Designing a Minibinder for the FMN Reductase NtaB

The target is FMN reductase (NADH) NtaB from Alphaproteobacteria.

Target sequence: MNAFDPTQDARAFRDALGAYATGVTVVTVPSADGPIGITANSFASVSLDPPLVLWSPAKSSKRFNYFTGAKHFAIHVLDAHQKQLCDGFTKNKSAFDGFDVSMNENNVPLIEGCLARFECSLHAEHDAGDHTIIIGQVTRAQSRDGLPLLFQSGKFVSLKG

Starting binder: MTAKEATEAYMGEVSGLFQQGYDADAPVMKVAEDFEAALRELKKEVGGFSDTDREYIREALRFIYAAADVSEAEAERRVDAFLRTVR

The predicted pose of the binder on its target:
């Protein structure tokens, strides 16, 4: 394996990033156009005190403006059996039909049955090249037992449980 | 490589781009172009696509165009046009 300059080989850089296995999330917000969601795998924990998490939408995303500046949002960690949620929000920002959805006190869409869910208030936003890092303070969290939906090297993979 | 294997590979690439936030038209549309090019080469090797294969291709292209925020009507037009070229 040979080292490379990531500014000279974008494909090799994306391949290297893919070696890091991630979970899969759907992030939801309210909007004037109704509930909006987006599939993303940029989720990370940040802090326990205060309880902070992050994710990062691309500035070029057609959904970007729904999420930047949003005072409240929710991050849903998907279960191994929820690939249809992943695909749904990849295809359609408004793919809530067919899923069990409620609204919280801030009108944030909440998708039921996920492995974990973090309801957030906006803590900070930071410019990060072609992305914006969105940090949320978690005001309500839930989780359950189960196996996560995982993504690595362009493939959905499974844990042996 | 079968048509099903090709569709699965290109759909995985779109899913990865989208999850990393690279859902802008140009990156995802490039995957669509590469997929169509790969299918044209595969057709030369296998001589044609079955109805089952054509359905896999249709669903994959629909997925890719939707991820690029192409309207359903325009996506259908593009898919139909492509499938005519690989009869």
């Amino acid at each position: 394996m040979n080292a490379f300059d990531p500014t000279q080989d974008a494909r090799a850089f994306r391949d290297a990033l893919g070696a890091y296995a991630t979970g899969v999330t759907v992030v939801t917000v309210p909007s004037a156009d109704g509930p909006i969601g987006i599939t993303a795998n940029s989720f990370a924990s940040v802090s326990l005190d205060p309880p902070l998490v992050l994710w990062s939408p691309a500035k070029s995303s057609k959904r970007f403006n729904y999420f930047t500046g949003a005072k409240h949002f929710a991050i849903h960690v998907l279960d191994a059996h929820q690939k249809q949620l992943c695909d749904g929000f990849t295809k359609n920002k408004s793919a809530f039909d067919g899923f069990d959805v409620s609204m919280n006190e801030n009108n944030v869409p909440l998708i039921e049955g996920c492995l974990a869910r973090f309801e957030c208030s906006l803590h900070a936003e930071h410019d990060a090249g072609d992305h914006t890092i969105i940090i949320g303070q978690v005001t309500r969290a839930q989780s359950r037992d189960g196996l996560p939906l995982l993504f690595q090297s362009g493939k959905f993979v499974s844990l042996k449980g | 490589m079968t048509a099903k294997e090709a569709t699965e590979a290109y759909m995985g690439e779109v899913s990865g781009l989208f999850q990393q936030g690279y859902d802008a038209d140009a990156p995802v549309m490039k995957v669509a172009e590469d997929f169509e090019a790969a299918l044209r080469e595969l057709k030369k090797e296998v001589g044609g696509f079955s109805d089952t294969d054509r359905e896999y291709i249709r669903e994959a292209l629909r997925f890719i165009y939707a991820a690029a925020d192409v309207s359903e009507a325009e996506a259908e037009r593009r898919v139909d046009a492509f499938l005519r070229t690989v009869r």

Every structure and binding outcome here is a computed prediction, and none has been measured.

Is the F18P, D23G mutant predicted to bind the target less or more avidly than the incumbent, the best design so far, which here is the starting binder? Far less avidly. The binder's F18, in helix 1, rests against target T90, and its D23, in the following loop, hydrogen-bonds to target S61. The mutant has no reliably predicted placement on the target. Proline may disrupt the helix, and glycine removes the side chain that meets S61, but the two effects cannot be separated.

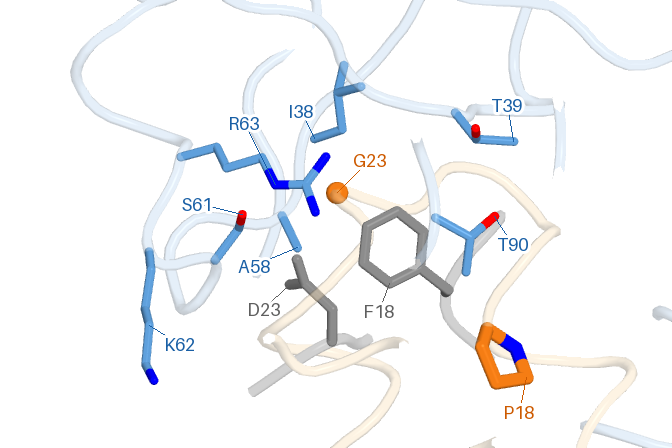
F18P and D23G near target T39, S61, K62 and T90, with old side chains in gray, new ones in orange and target residues in blue. Only one of the repeated predictions is pictured each time, with dashes for its possible hydrogen bonds; the description keeps to bonds found in a majority of the models.

Would the E13D, A66S mutant outcompete the incumbent for the target? No, it is predicted to lose badly. The binder's E13, in helix 1, forms salt bridges with R11 and R14 on a target helix, while its A66, in helix 3, lies against target K91. With both changed, the binding position becomes uncertain. Aspartate keeps the charge but may be too short for the arginines, and serine adds polarity to a small nonpolar contact. Either could be responsible.

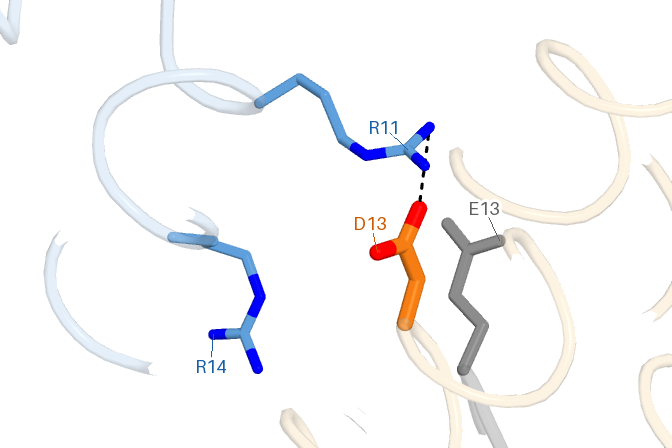
E13D beside target R11 and R14.

True or false: A24K with A68G makes the binder weaker. True, predicted binding becomes much weaker. The binder's loop residue A24 makes no consistent contact, and its A68, in helix 3, only grazes target K62. Such sparse contacts do not explain why the mutant cannot be placed with confidence. Glycine might loosen the helix, or the added positive charge might be unwelcome near a site rich in lysine and arginine.

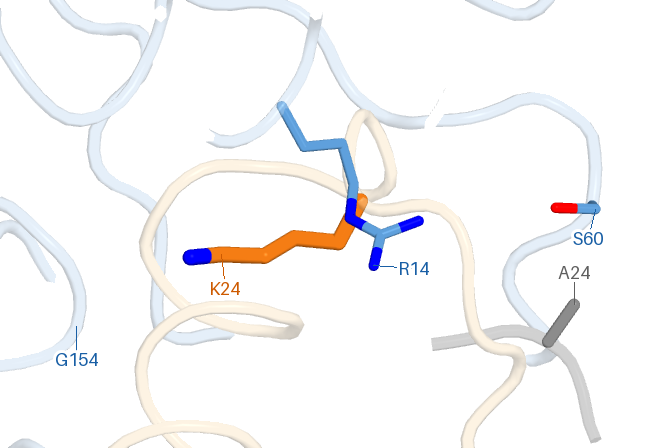
A24K, laid onto the earlier design's pose, with target R14, S60 and G154.

Can you tell whether the F18W mutant binds less or more avidly than the incumbent? Far less avidly, by prediction. The binder's phenylalanine fits against T90 on a target helix, whereas with tryptophan no dependable complex emerges. This mutation stands alone, so the loss belongs to position 18. The likely inference is that the space beside T90 cannot take the larger double ring.

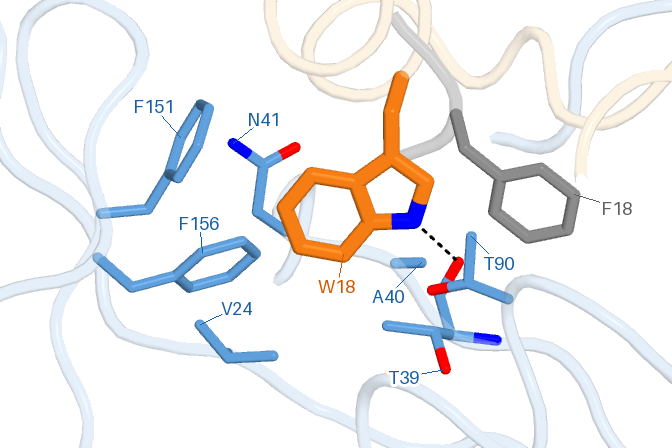
F18W among target T39, N41, T90, F151 and F156.

Would the Q19E, A24G mutant beat the incumbent to the target? No, it would be expected to lose by a wide margin. The binder's Q19, in helix 1, nestles among target V24, T39, A40, N41 and F151, and its backbone hydrogen-bonds to the backbone of N41. The mutant finds no convincing position. Burying glutamate's charge in this partly nonpolar pocket is probably costly, although glycine at the binder's position 24 could also make the loop too flexible.

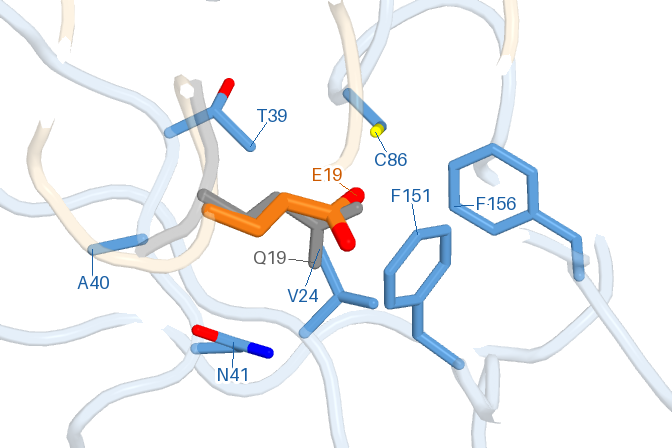
Q19E among target V24, T39, A40, N41 and F151.

True or false: F18H weakens the binder's hold on the target. False, the predicted hold becomes stronger. Like phenylalanine, the binder's H18 lies against target T90, but it also hydrogen-bonds to that residue's backbone. Next door, the binder's Q19 gains a further hydrogen bond to target N41. Histidine seems to offer what proline and tryptophan do not: a compact ring that fits the helix and the site, with a well-placed polar nitrogen. The F18H mutant becomes the incumbent.

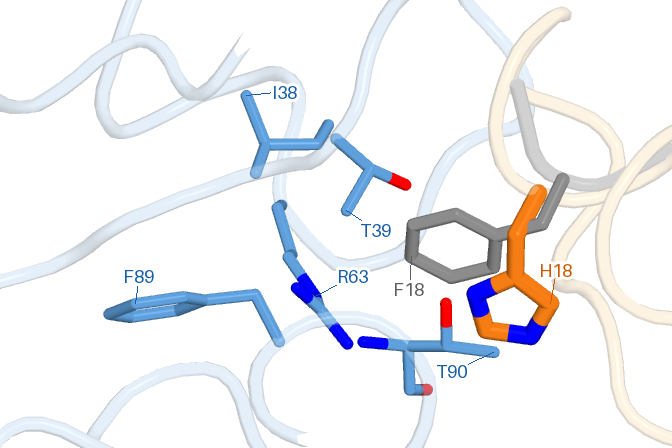
F18H with target I38, T39, R63, F89 and T90.

Does the Q20S, D23S mutant bind less or more avidly than this incumbent? The prediction is far less avidly. The binder's Q20, in helix 1, has a backbone hydrogen bond to target H131. Its D23 now engages a whole stretch of target loop, with hydrogen bonds to S61 and the backbone of K62 and a salt bridge to R63. The double serine mutant has no trustworthy bound arrangement. Serine at 23, like glycine earlier, lacks aspartate's charge and reach, but Q20S may share the blame.

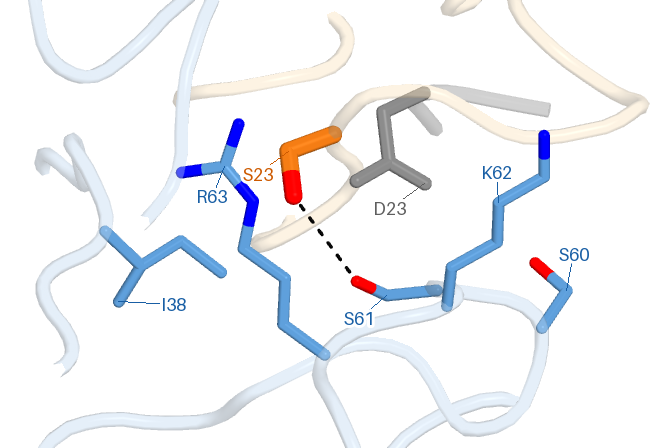
D23S beside target S60, S61, K62 and R63.

Would the A67K, D69N mutant win a contest with the incumbent for the target? No, it is predicted to fall far behind. The binder's A67, in helix 3, brushes target K62, T90 and K91, and its loop residue D69 forms a salt bridge with K62. How the mutant would sit is unresolved. One mutation puts a positive charge near target lysines and the other removes a negative partner for K62, so both plausibly spoil the charge match.

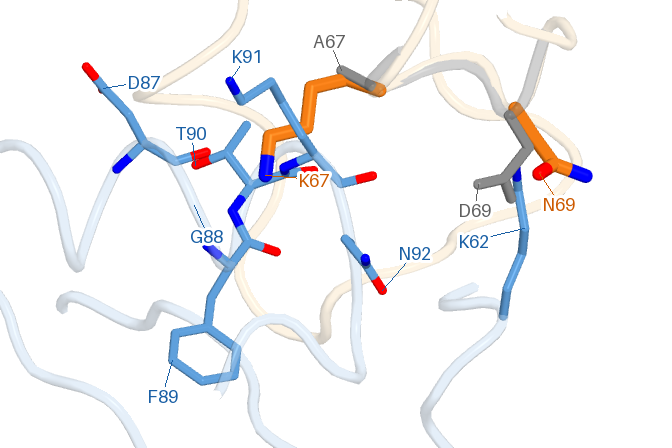
D69N and A67K, laid onto the earlier design's pose, near target K62, D87, T90 and K91.

True or false: E36Q makes the design a weaker binder. False, it is computed to be a stronger one. The binder's position 36 lies in helix 2 and has no lasting target contact as either glutamate or glutamine. Elsewhere, the binder's Q19 settles against target T39 and its Q20 gains a hydrogen bond to target N41. Removing the charge may subtly adjust how the binder sits, but no direct contact explains the gain. E36Q is carried forward with F18H.

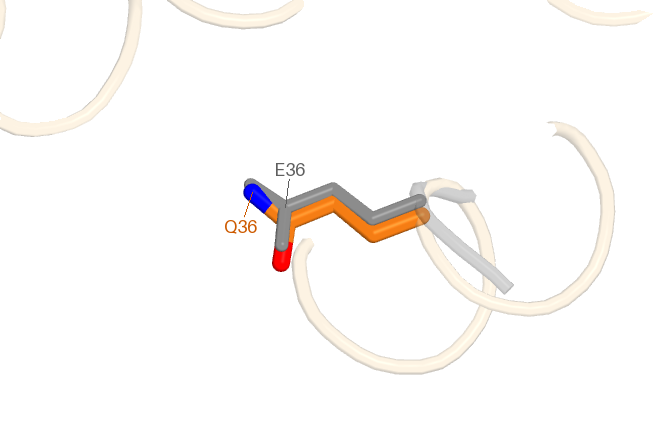
E36Q, with no target residue close enough to be drawn.

Can you say whether the D23E mutant binds less or more avidly than the incumbent? Far less avidly, according to the prediction. The binder's E23 keeps aspartate's contacts, touching target S61 and hydrogen-bonding to it and to the backbone of K62. However, the binder's Q20 loses its hydrogen bond to target N41. The contacts hardly account for so large a drop, though the longer side chain may nudge the neighboring residues out of position. Negative charge alone appears insufficient here.

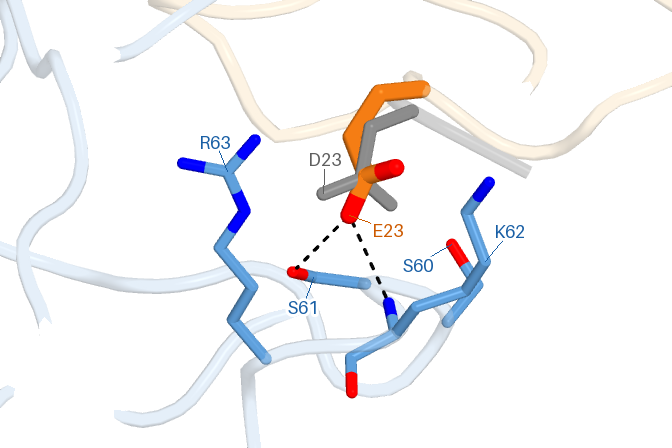
D23E next to target S60, S61, K62 and R63.

Would the E13Q, A66V mutant displace the incumbent from the target? No, the incumbent is predicted to prevail by a long way. The binder's Q13 gives up the salt bridges to target R11 and R14 and merely skims target G154, while its V66 still meets target K91 as alanine does. The lost charge pairing is the likelier cause. Together with the E13D mutant, this suggests that both length and charge matter at 13, although position 66 changes in both cases too.

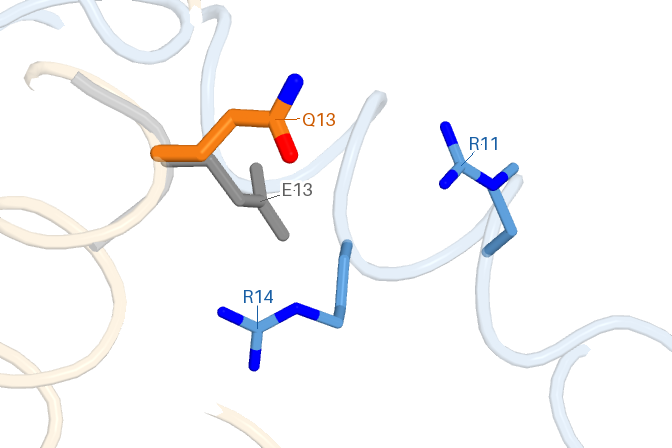
E13Q with target R11 and R14.

True or false: G16D with Y22R weakens binding. True, modelled binding is much weaker. The binder's G16, in helix 1, lies at the edge of contact with target R14 and F151, and D16 gains a salt bridge to R14 and presses against F151. But the binder's loop residue Y22, which leans on target D130 and H131 and hydrogen-bonds to D130, gives way to an arginine with no stable contact. The binder's L17 also loses its packing with R14, and its Q19 loses a hydrogen bond to target N41. Losing the tyrosine, crowding at 16, or both may outweigh the new salt bridge.

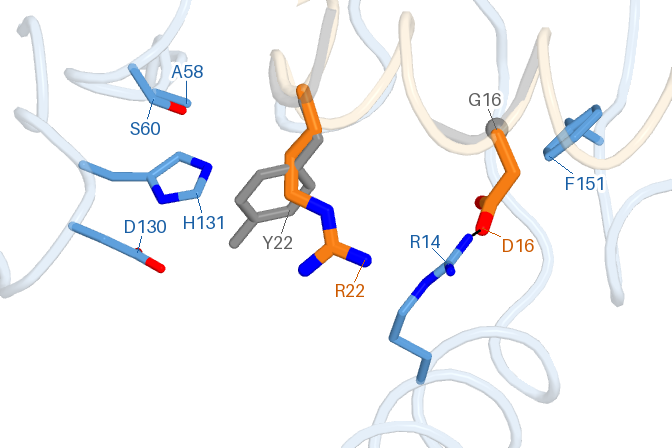
Y22R and G16D with target R14, D130, H131 and F151.

Does the Q19L, A81E mutant bind the target less or more avidly than the incumbent? It is predicted to bind more avidly. The binder's L19 sits among target T39, A40, N41 and F151 and keeps the backbone-to-backbone hydrogen bond with N41. It gives up glutamine's extra bond to N41 and its contact with target V24, while the binder's S15 and L17 draw back from target F151 and R14, respectively. An uncharged, nonpolar side chain may be easier to bury here. The binder's position 81, in helix 4, stays off the interface, so leucine is the likelier contributor, but it is not tested alone. Both mutations join the incumbent.

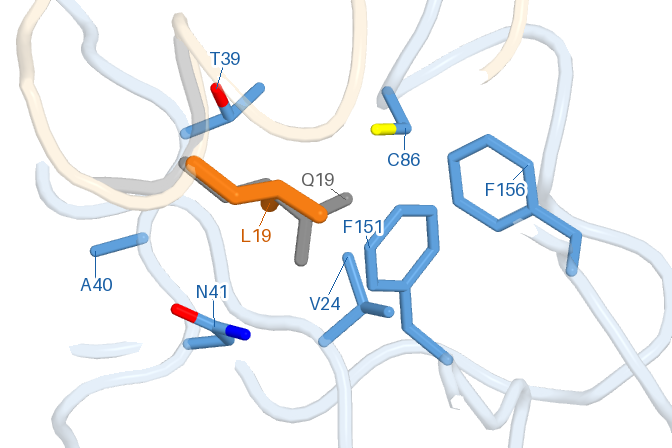
Q19L among target T39, A40, N41, F151 and F156.

Would the A32V mutant outcompete the incumbent? No, it is expected to lose. Neither alanine nor valine at the binder's position 32, in helix 2, makes a regular contact with the target, so the interface offers no explanation. Valine is branched close to the backbone and suits a helix less well than alanine, which might disturb the binder's own fold.

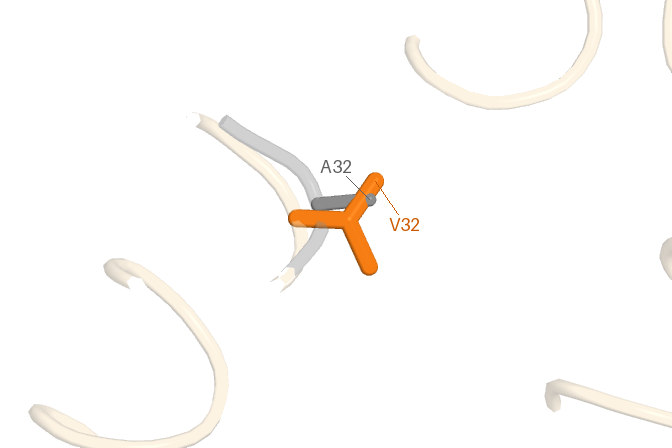
A32V, with no target residue near enough to show.

True or false: L17E with L19Y makes the binder weaker. True, it is predicted to be far weaker. In helix 1, the binder's L17 only lightly touches target R14, while its L19 occupies the pocket formed by target T39, A40, N41 and F151. The mutant cannot be confidently positioned. Tyrosine may be too bulky for a pocket that accepts glutamine and leucine. Glutamate at 17 might in principle pair with R14, but its separate effect is unknown.

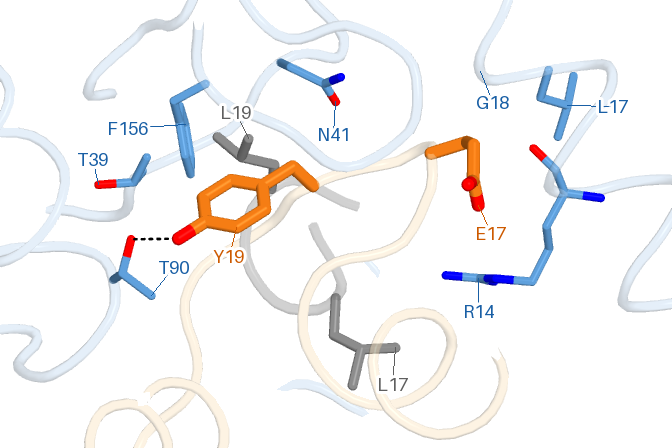
L19Y and L17E near target R14, T39, N41, T90 and F156.

The best design overall carries F18H, Q19L, E36Q and A81E. It is predicted to bind far better than the starting binder, with a confidently modelled interface.

Its sequence: MTAKEATEAYMGEVSGLHLQGYDADAPVMKVAEDFQAALRELKKEVGGFSDTDREYIREALRFIYAAADVSEAEAERRVDEFLRTVR

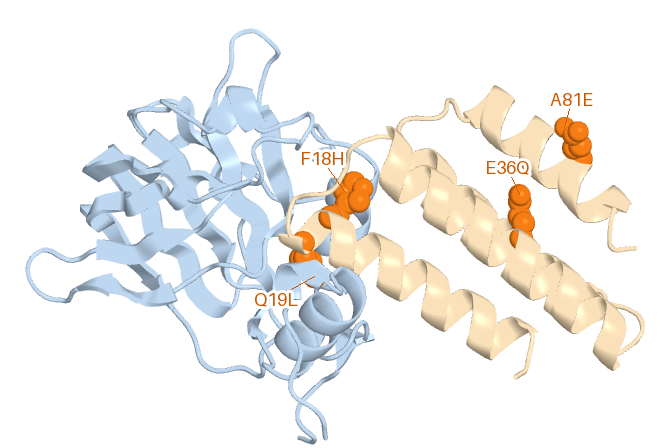
The whole final complex, with the target in pale blue, the binder in pale orange and the side chains that differ from the start as orange spheres.

The predictions favor a binder whose first helix and following loop fit the target closely. At binder position 18 they favor histidine, a compact ring that can hydrogen-bond to the backbone of target T90. At 19 they lean toward a medium-sized, uncharged side chain such as leucine, lodged by target T39, A40 and F151, with its backbone bonded to N41. The best design also keeps Y22 against target D130 and H131, and the backbone bond from Q20 to H131.

Around this center, the predictions favor acidic side chains facing the target's basic patches: binder E13 for target R11 and R14, D23 for the loop at S61 and K62, and D25 and D69 for K62. The binder's F63 rests on target D87, T90 and K91, its A66 on K91 and its S15 on F156, although F63, S15 and D25 are never varied. The clearest things to avoid are tryptophan at 18, glutamate at 23 and valine at 32, each unfavorable on its own. Paired mutations also caution against proline at 18, charge or bulk at 19, replacing Y22, shortening or neutralizing the interface acids, and adding lysine near the target's own lysines.